# Editing a minibinder against glucose-6-phosphate 1-epimerase

The target is glucose-6-phosphate 1-epimerase from Claviceps.

Target sequence: MVGRPQEQSADEATSKLPEYPQVIIDDKFERVLAVHPTGSTVEVLLYGATIISWKYKGIERLWLSENAKLDGSRPVRGGLPLVFPMFGAATSDHPPTSKLPQHGIARIALWEYLGHSIIDDQFTLAARLEFGLYSDSLPDSIRALWPYEFKLSYSVQLEHDRITSTLIVKNEGDVAFDYQMLFHNYISCDIHTTEITGLERGKYTDKTDGDKVKTEENYYVKISGETDRKYRTPRGEDDAISVNDRENTRLIFYRYDLNDLAVWNPWKEKAESMDDFMPKDGYEKFLCVDVGAINGWKTLEAGAKARGKQTLWLL

Starting binder sequence: MSEKRKADVLFDLIARVVKKYGSLDEATYEGFMALVDAAYEKGEISENDYELLRKYPISAADFYRQLI

Computed backbone of the complex, before any changes:
Amino acid sequence: MVGRPQEQSADEATSKLPEYPQVIIDDKFERVLAVHPTGSTVEVLLYGATIISWKYKGIERLWLSENAKLDGSRPVRGGLPLVFPMFGAATSDHPPTSKLPQHGIARIALWEYLGHSIIDDQFTLAARLEFGLYSDSLPDSIRALWPYEFKLSYSVQLEHDRITSTLIVKNEGDVAFDYQMLFHNYISCDIHTTEITGLERGKYTDKTDGDKVKTEENYYVKISGETDRKYRTPRGEDDAISVNDRENTRLIFYRYDLNDLAVWNPWKEKAESMDDFMPKDGYEKFLCVDVGAINGWKTLEAGAKARGKQTLWLL
Amino acid sequence: MSEKRKADVLFDLIARVVKKYGSLDEATYEGFMALVDAAYEKGEISENDYELLRKYPISAADFYRQLI
Repeated sequence: MVGRPQEQSADEATSKLPEYPQVIIDDKFERVLAVHPTGSTVEVLLYGATIISWKYKGIERLWLSENAKLDGSRPVRGGLPLVFPMFGAATSDHPPTSKLPQHGIARIALWEYLGHSIIDDQFTLAARLEFGLYSDSLPDSIRALWPYEFKLSYSVQLEHDRITSTLIVKNEGDVAFDYQMLFHNYISCDIHTTEITGLERGKYTDKTDGDKVKTEENYYVKISGETDRKYRTPRGEDDAISVNDRENTRLIFYRYDLNDLAVWNPWKEKAESMDDFMPKDGYEKFLCVDVGAINGWKTLEAGAKARGKQTLWLL
Repeated sequence: MSEKRKADVLFDLIARVVKKYGSLDEATYEGFMALVDAAYEKGEISENDYELLRKYPISAADFYRQLI
């Protein structure tokens, strides 16, 4: 037996926990914390509506840089940032998004907390947090970069062993727009022993090798150097993705309306070059397995809605 | 190594079935459990993985239905 996650002590297991899921808002109204009766928690920062912590069995399941800025001065390095309406860096090839910062605007905007629901039925005990971002509430400087009228609705649902993220975009204007979206999952792990399954026979663009398109030949995808890949799996969202570390961790990804994945780890040299990335050997403690619609552009007609959803389920 | 570990193949199988169909009918559940039981009896999967595989088809199906 090697690498078992740290478990709560017997005293912690007998500590008083709430009988029902609870939601706690911090004194400054900057964060929302959900606490499940079994001890699982999720914490969402209103800046970017970014999940900054998900704990299961007393263990943090997302990675957050020790140097991450949580004050709104720059994008959060870690957790589960939202990417919308553009993945990656702007290019002149797509003029409507050519002035946007990397990964768009959702993760650098202040979201509104809309409230929560407690779900308690025969099959589900959960807290569901709701957040909104409205184009007409954005600073003019951000609106000028992508001047479409839209509403984003973001739901985070915490259950005993899983979280579900649902992002809905509504085109509130009278002009269609193109978009991408992605959940940027910084998965806490040991990079040297972690494997991804579900990618076999998928095509991917290898950003570390001249954007060449390749086919994934391996059933187990392991990371041993800088990795920056954009996958399309053979069956799209019907291919379940797993991130596993032998018998220590088994994490299943369910995807809905999102058929693409990004796999990223900066490795040593890129980690050393990023001033918001600490510790510098932290690249060994996470893997990004991101779920999105990022191969090409989706078009959202005036008045229409679109959804992207994922569930991260720890066994 | 290119060899697939039996537990991982079984987890991949059930995850795809649940995602695609949303739930398991009785025959499909019994068919999957026969595969899991056989793998366990042959020593191809650990006790821990056996218990997880027996647990998750029902739980994942119920969870999927709630997301729709």

Every structure here, and every gain, loss or tie in binding, is computed rather than measured.

## Round 1

Problem: What do Arg5Ile, in the binder's opening loop, and Asp8Tyr, in helix 1, do to the starting design?

Solution: Predicted affinity decreases sharply. Arg5 and Asp8 form salt bridges with target Glu195 and Arg250, respectively, and both contact target Tyr220. The variant cannot be placed reliably, so lost charge and added bulk are only possible causes.

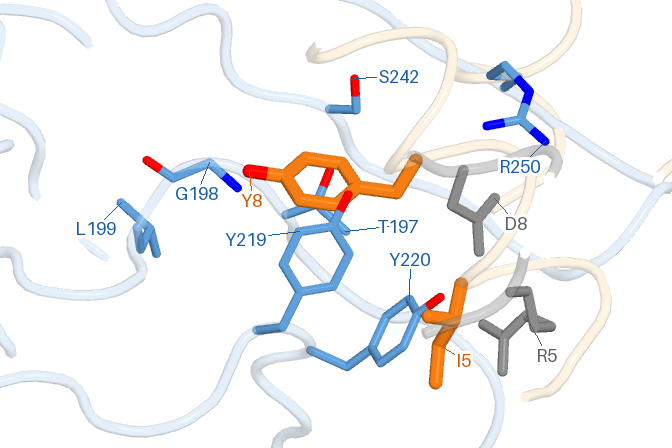
Arg5Ile and Asp8Tyr overlaid on the earlier pose, with old side chains gray, new ones orange and target residues, including Tyr220 and Arg250, blue. Only one of the repeated predictions is pictured each time, with dashes for its possible hydrogen bonds; some don't hold up in repeat predictions, and the text doesn't count them.

## Round 2

Problem: How does the binder fare with Lys19Arg in helix 1 and Phe63Val in the tail loop?

Solution: Predicted affinity is about the same, and the starting design remains the current lead. Arginine preserves lysine's salt bridges to target Glu237 and Asp238, suggesting either positive side chain suits this acidic spot. Val63 gives up most of the ring's contact with target Arg162 and Thr311.

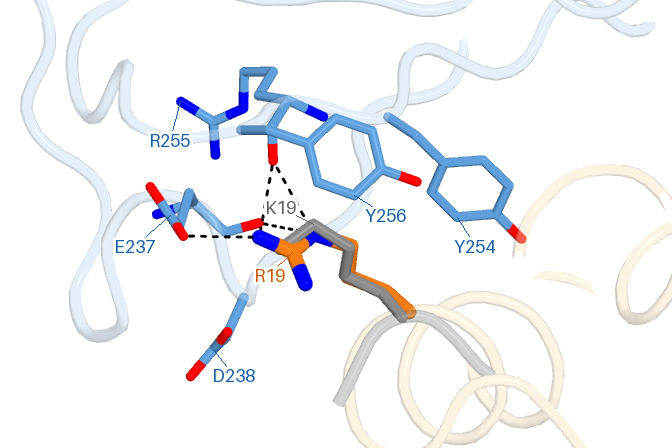
Lys19Arg beside target Glu237, Asp238 and Tyr256.

## Round 3

Problem: What follows from Phe11Tyr and Ala15Gly in helix 1, with Tyr56Phe in helix 3?

Solution: The variant is a poorer predicted binder. Both rings keep their partners, and Phe56 adds target Ile252. Gly15 loses light contact with target Ala240 and Ile252 and may loosen the helix, though its effect is not isolated.

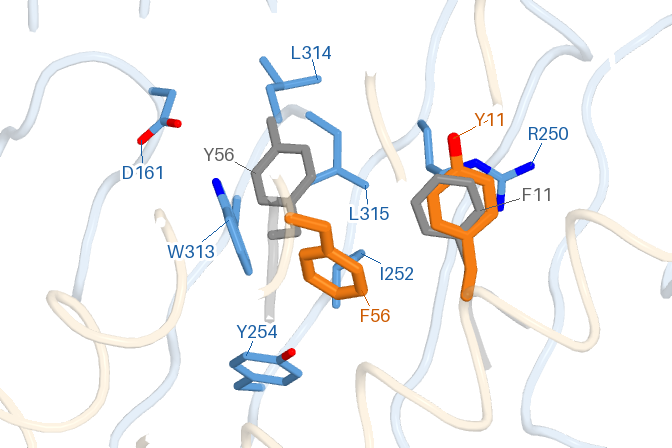
Phe11Tyr and Tyr56Phe near target Arg250, Ile252 and Trp313.

## Round 4

Problem: What happens with Pro57Val in helix 3 and Ala61Ser just beyond it?

Solution: Predicted affinity increases greatly, making this the current lead. Neither position holds a lasting target contact, before or after. The binder shifts, bringing its Val18 against target Tyr254 and Trp313 and letting its Lys55 hydrogen-bond to target Tyr56. Removing a helical proline may relax the backbone, but either edit could contribute.

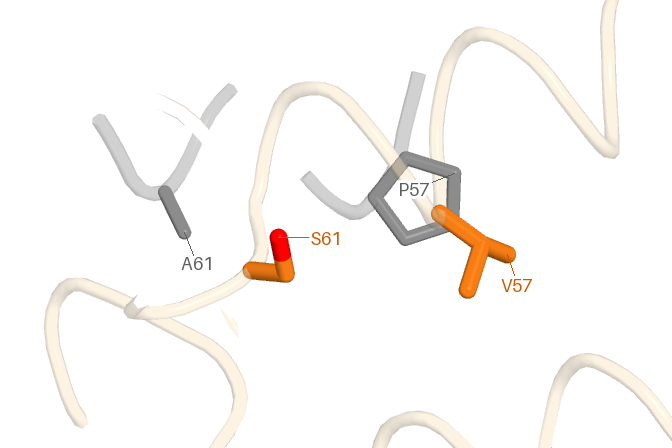
Pro57Val and Ala61Ser, with the old binder overlaid on the new pose.

## Round 5

Problem: How do Arg16Gln in helix 1, Leu52Phe in helix 3 and Arg65Ala in the tail affect the current lead?

Solution: They are predicted to diminish binding greatly. In the current lead, Arg65 forms a salt bridge with target Asp120, hydrogen-bonds to the backbone of Asp121 and lies along Gln122 through Leu125. Alanine only grazes target Phe123, plausibly the main cost, since Phe52 still meets target Leu315 and Gln16 removes a like charge near target Arg235.

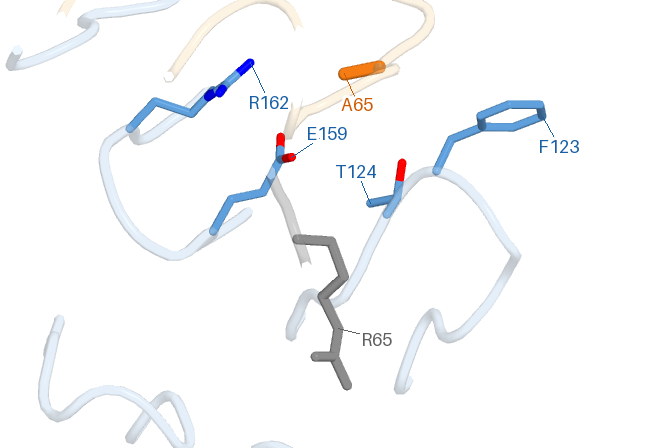
Arg65Ala near target Phe123 and Thr124, with the old binder overlaid on the new pose.

## Round 6

Problem: What about Ser2Gly and Glu3Leu in the opening loop, together with Asp8Glu?

Solution: This is a far poorer predicted binder. Ser2 and Glu3 only brush target Tyr220, whereas Asp8 hydrogen-bonds to it and pairs with target Arg250. Glutamate may be too long for that arrangement, but without a trustworthy pose the cause stays open.

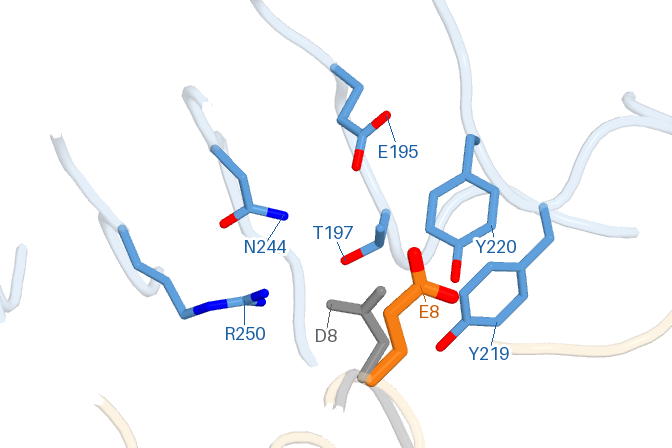
Asp8Glu overlaid on the earlier pose, near target Tyr219, Tyr220 and Arg250.

## Round 7

Problem: What comes of pairing Arg16Trp with Arg65Gln?

Solution: Predicted affinity decreases. Gln65 still lies along target Gln122 through Leu125 and finds a backbone hydrogen bond, but a neutral amide cannot keep the salt bridge to target Asp120. Trp16 merely skims target Arg235 and Asp238, probably offering little in return.

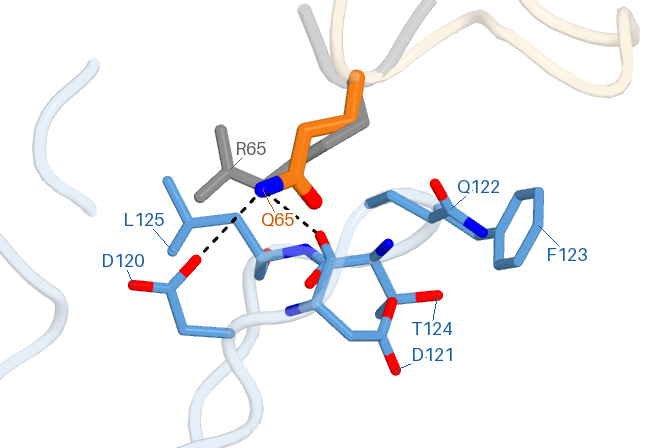
Arg65Gln beside target Asp120 through Leu125.

## Round 8

Problem: How does the design respond to Lys4Leu in the opening loop, Glu51Lys in helix 3 and Ile68Leu at the tail's tip?

Solution: It is a better predicted binder and becomes the current lead. Leu4 stays against target Tyr219 but loses the salt bridge to Glu200, Leu68 stays against target His160, and position 51 still has no persistent partner. Binder Lys55 and Gln66 gain hydrogen bonds to the target backbone at Leu315 and Gln122, so the benefit may be indirect.

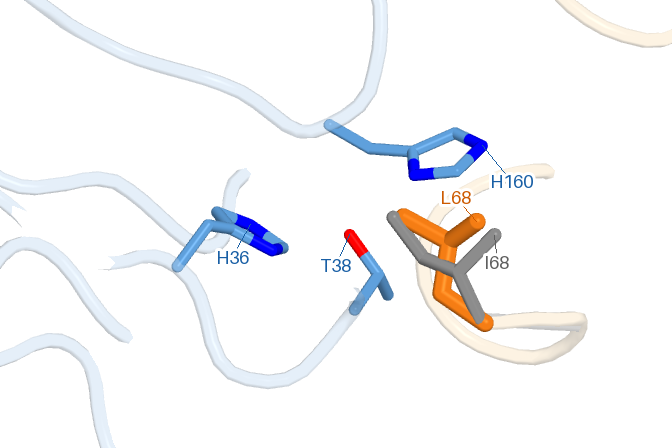
Ile68Leu near target His36, Thr38 and His160.

## Round 9

Problem: What is the effect of Phe11Met with Arg65Met?

Solution: Predicted affinity decreases steeply. Met11 retains contact with target Arg250 and adds Ile252, while Met65 lets go of the whole target stretch from Asp120 to Leu125. That detachment seems the likelier cause.

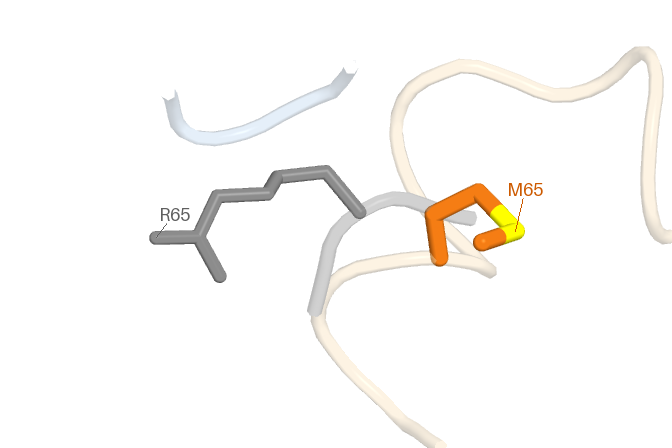
Arg65Met, with the old binder overlaid on the new pose.

## Round 10

Problem: Where do Phe11Asp and Leu68Tyr take the design?

Solution: The pair is predicted to diminish binding severely. Phe11 rests against target Arg250 and Leu68 against target His160, but the variant has no dependable pose for comparison. Aspartate might seem a match for arginine, yet it sacrifices the ring's surface and tends to destabilize helices.

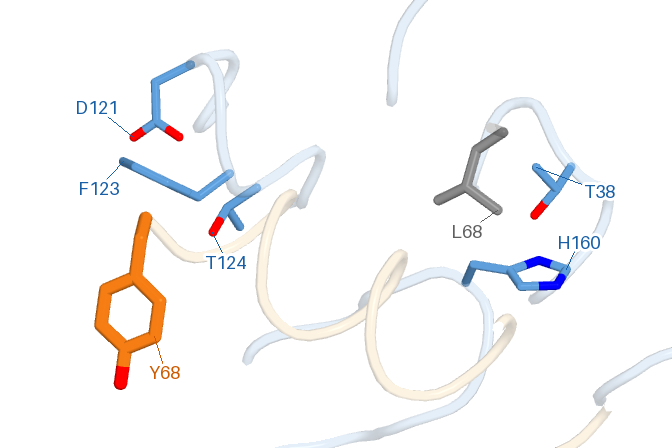
Leu68Tyr overlaid on the earlier pose, near target Thr38, Phe123 and His160.

## Round 11

Problem: What results from Phe11Arg and Arg65Glu, plus Asn48Thr in helix 3?

Solution: The result is a much poorer predicted binder. Its placement is uncertain, but repulsion is plausible: in the current lead's pose, Arg11 would face target Arg250 and Glu65 would face target Asp120. Asn48 has only a faint contact with target Asn248 to lose.

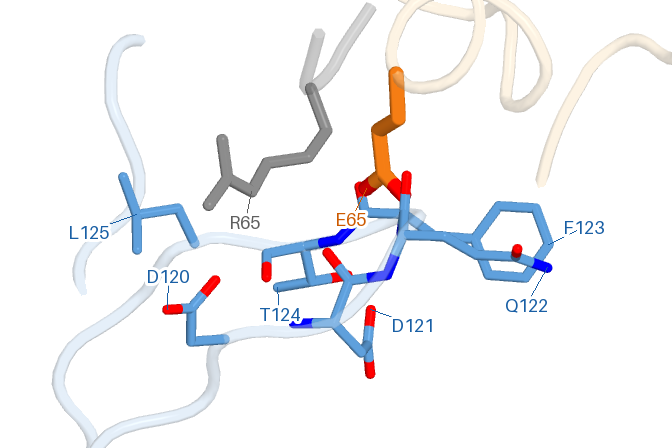
Arg65Glu overlaid on the earlier pose, beside target Asp120 through Leu125.

## Round 12

Problem: How do two leucines, Phe11Leu and Arg65Leu, perform?

Solution: Predicted affinity decreases by a wide margin. Leu11 trades target Arg250 for Ile252. Leu65 still touches target Gln122 through Thr124 but makes neither the salt bridge nor the hydrogen bond, suggesting that nonpolar contact alone is insufficient there.

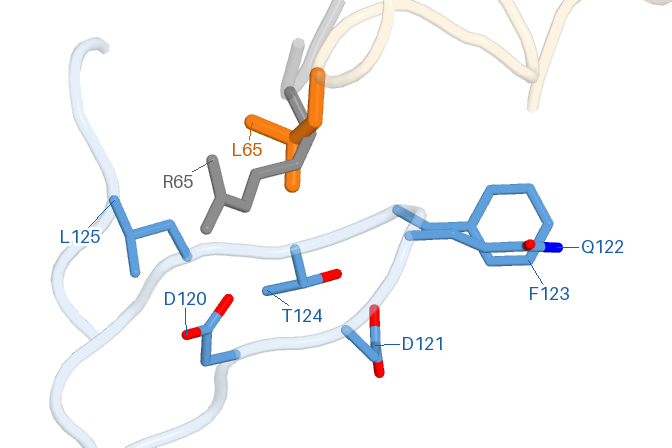
Arg65Leu beside target Asp120 through Leu125.

## Round 13

Problem: What does Ala15Tyr do alongside Tyr56Phe?

Solution: The edits are predicted to boost binding, and both join the current lead. Where alanine hardly reaches the target, Tyr15 covers target Ala240, Ile252 and Tyr254 and hydrogen-bonds to the backbone of Phe253. Phe56 keeps its packing but loses a hydrogen bond to target Tyr254. Filling space at position 15 probably helps, although Tyr56Phe is never tested alone.

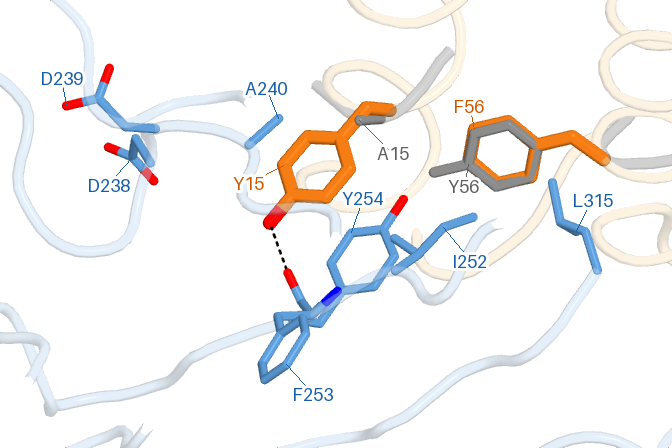
Ala15Tyr and Tyr56Phe near target Ala240, Ile252, Phe253 and Tyr254.

## Round 14

Problem: What happens with Arg5Met, Ala60Ile in helix 3 and Tyr64Arg in the tail?

Solution: A large decrease in predicted affinity follows. Met5 loses the hydrogen bond to target Tyr220, while Ile60 still meets target Trp313. Arg64 leaves target His160 and Asp161 to pair with Asp120, and binder Arg65 loses that bridge, so the two arginines may compete.

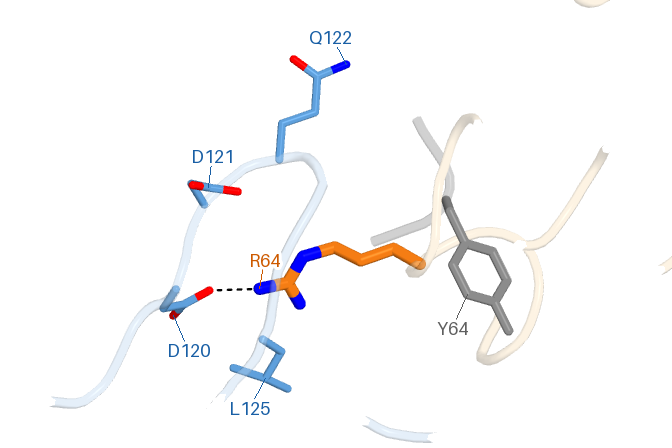
Tyr64Arg near target Asp120 and Asp121, with the old binder overlaid on the new pose.

## Round 15

Problem: How do Val18Ile in helix 1 and Asp62Pro in the tail compare with the current lead?

Solution: Predicted affinity is essentially unchanged, and neither edit is kept. Ile18 still sits against target Tyr254 and Trp313, and Pro62 against target Phe123, which may explain the tie.

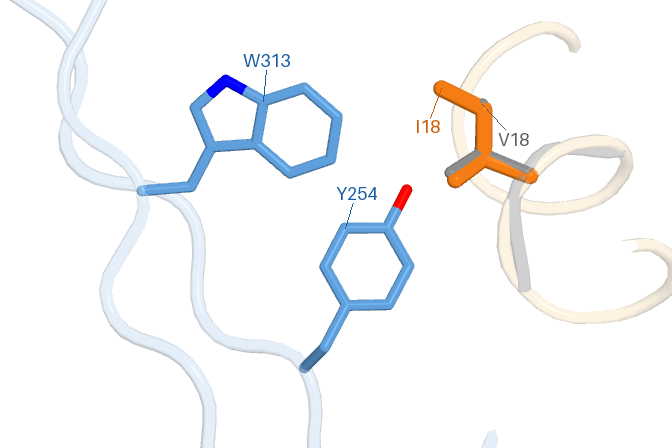
Val18Ile beside target Tyr254 and Trp313.

## What does this target want from a binder?

The best design carries Lys4Leu, Ala15Tyr, Glu51Lys, Tyr56Phe, Pro57Val, Ala61Ser and Ile68Leu, and is a far better predicted binder than the start.

Final sequence: MSELRKADVLFDLIYRVVKKYGSLDEATYEGFMALVDAAYEKGEISENDYKLLRKFVISASDFYRQLL

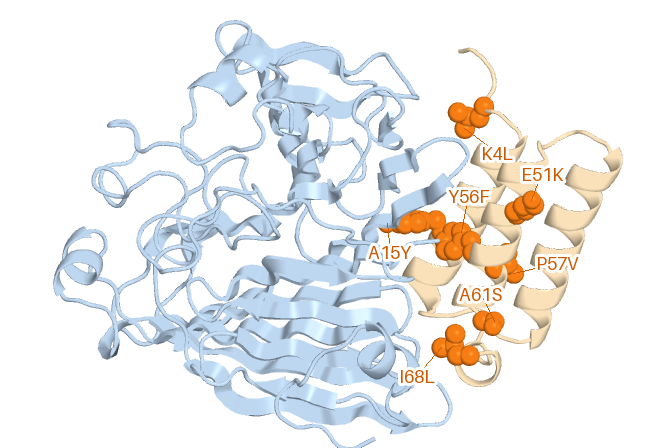
The final complex, with the target pale blue, the binder pale orange and side chains that differ from the start as orange spheres.

The predictions favor a nonpolar center over target Ile252, Tyr254, Trp313 and Leu315, with aromatic rings at binder positions 11, 15 and 56 and valine or isoleucine at 18. They also favor the binder pair Val57 and Ser61, though neither steadily touches the target.

Around that center, they favor lysine or arginine at binder position 19 for target Glu237 and Asp238, tyrosine at 64 for target His160 and Asp161, and arginine at 65 for target Asp120. Binder Arg5 and Asp8 supply hydrogen bonds to target Tyr220.

The predictions argue against replacing binder Arg5, Asp8, Phe11 or Arg65. Every variant that does so is a poorer predicted binder, although each carries other edits too.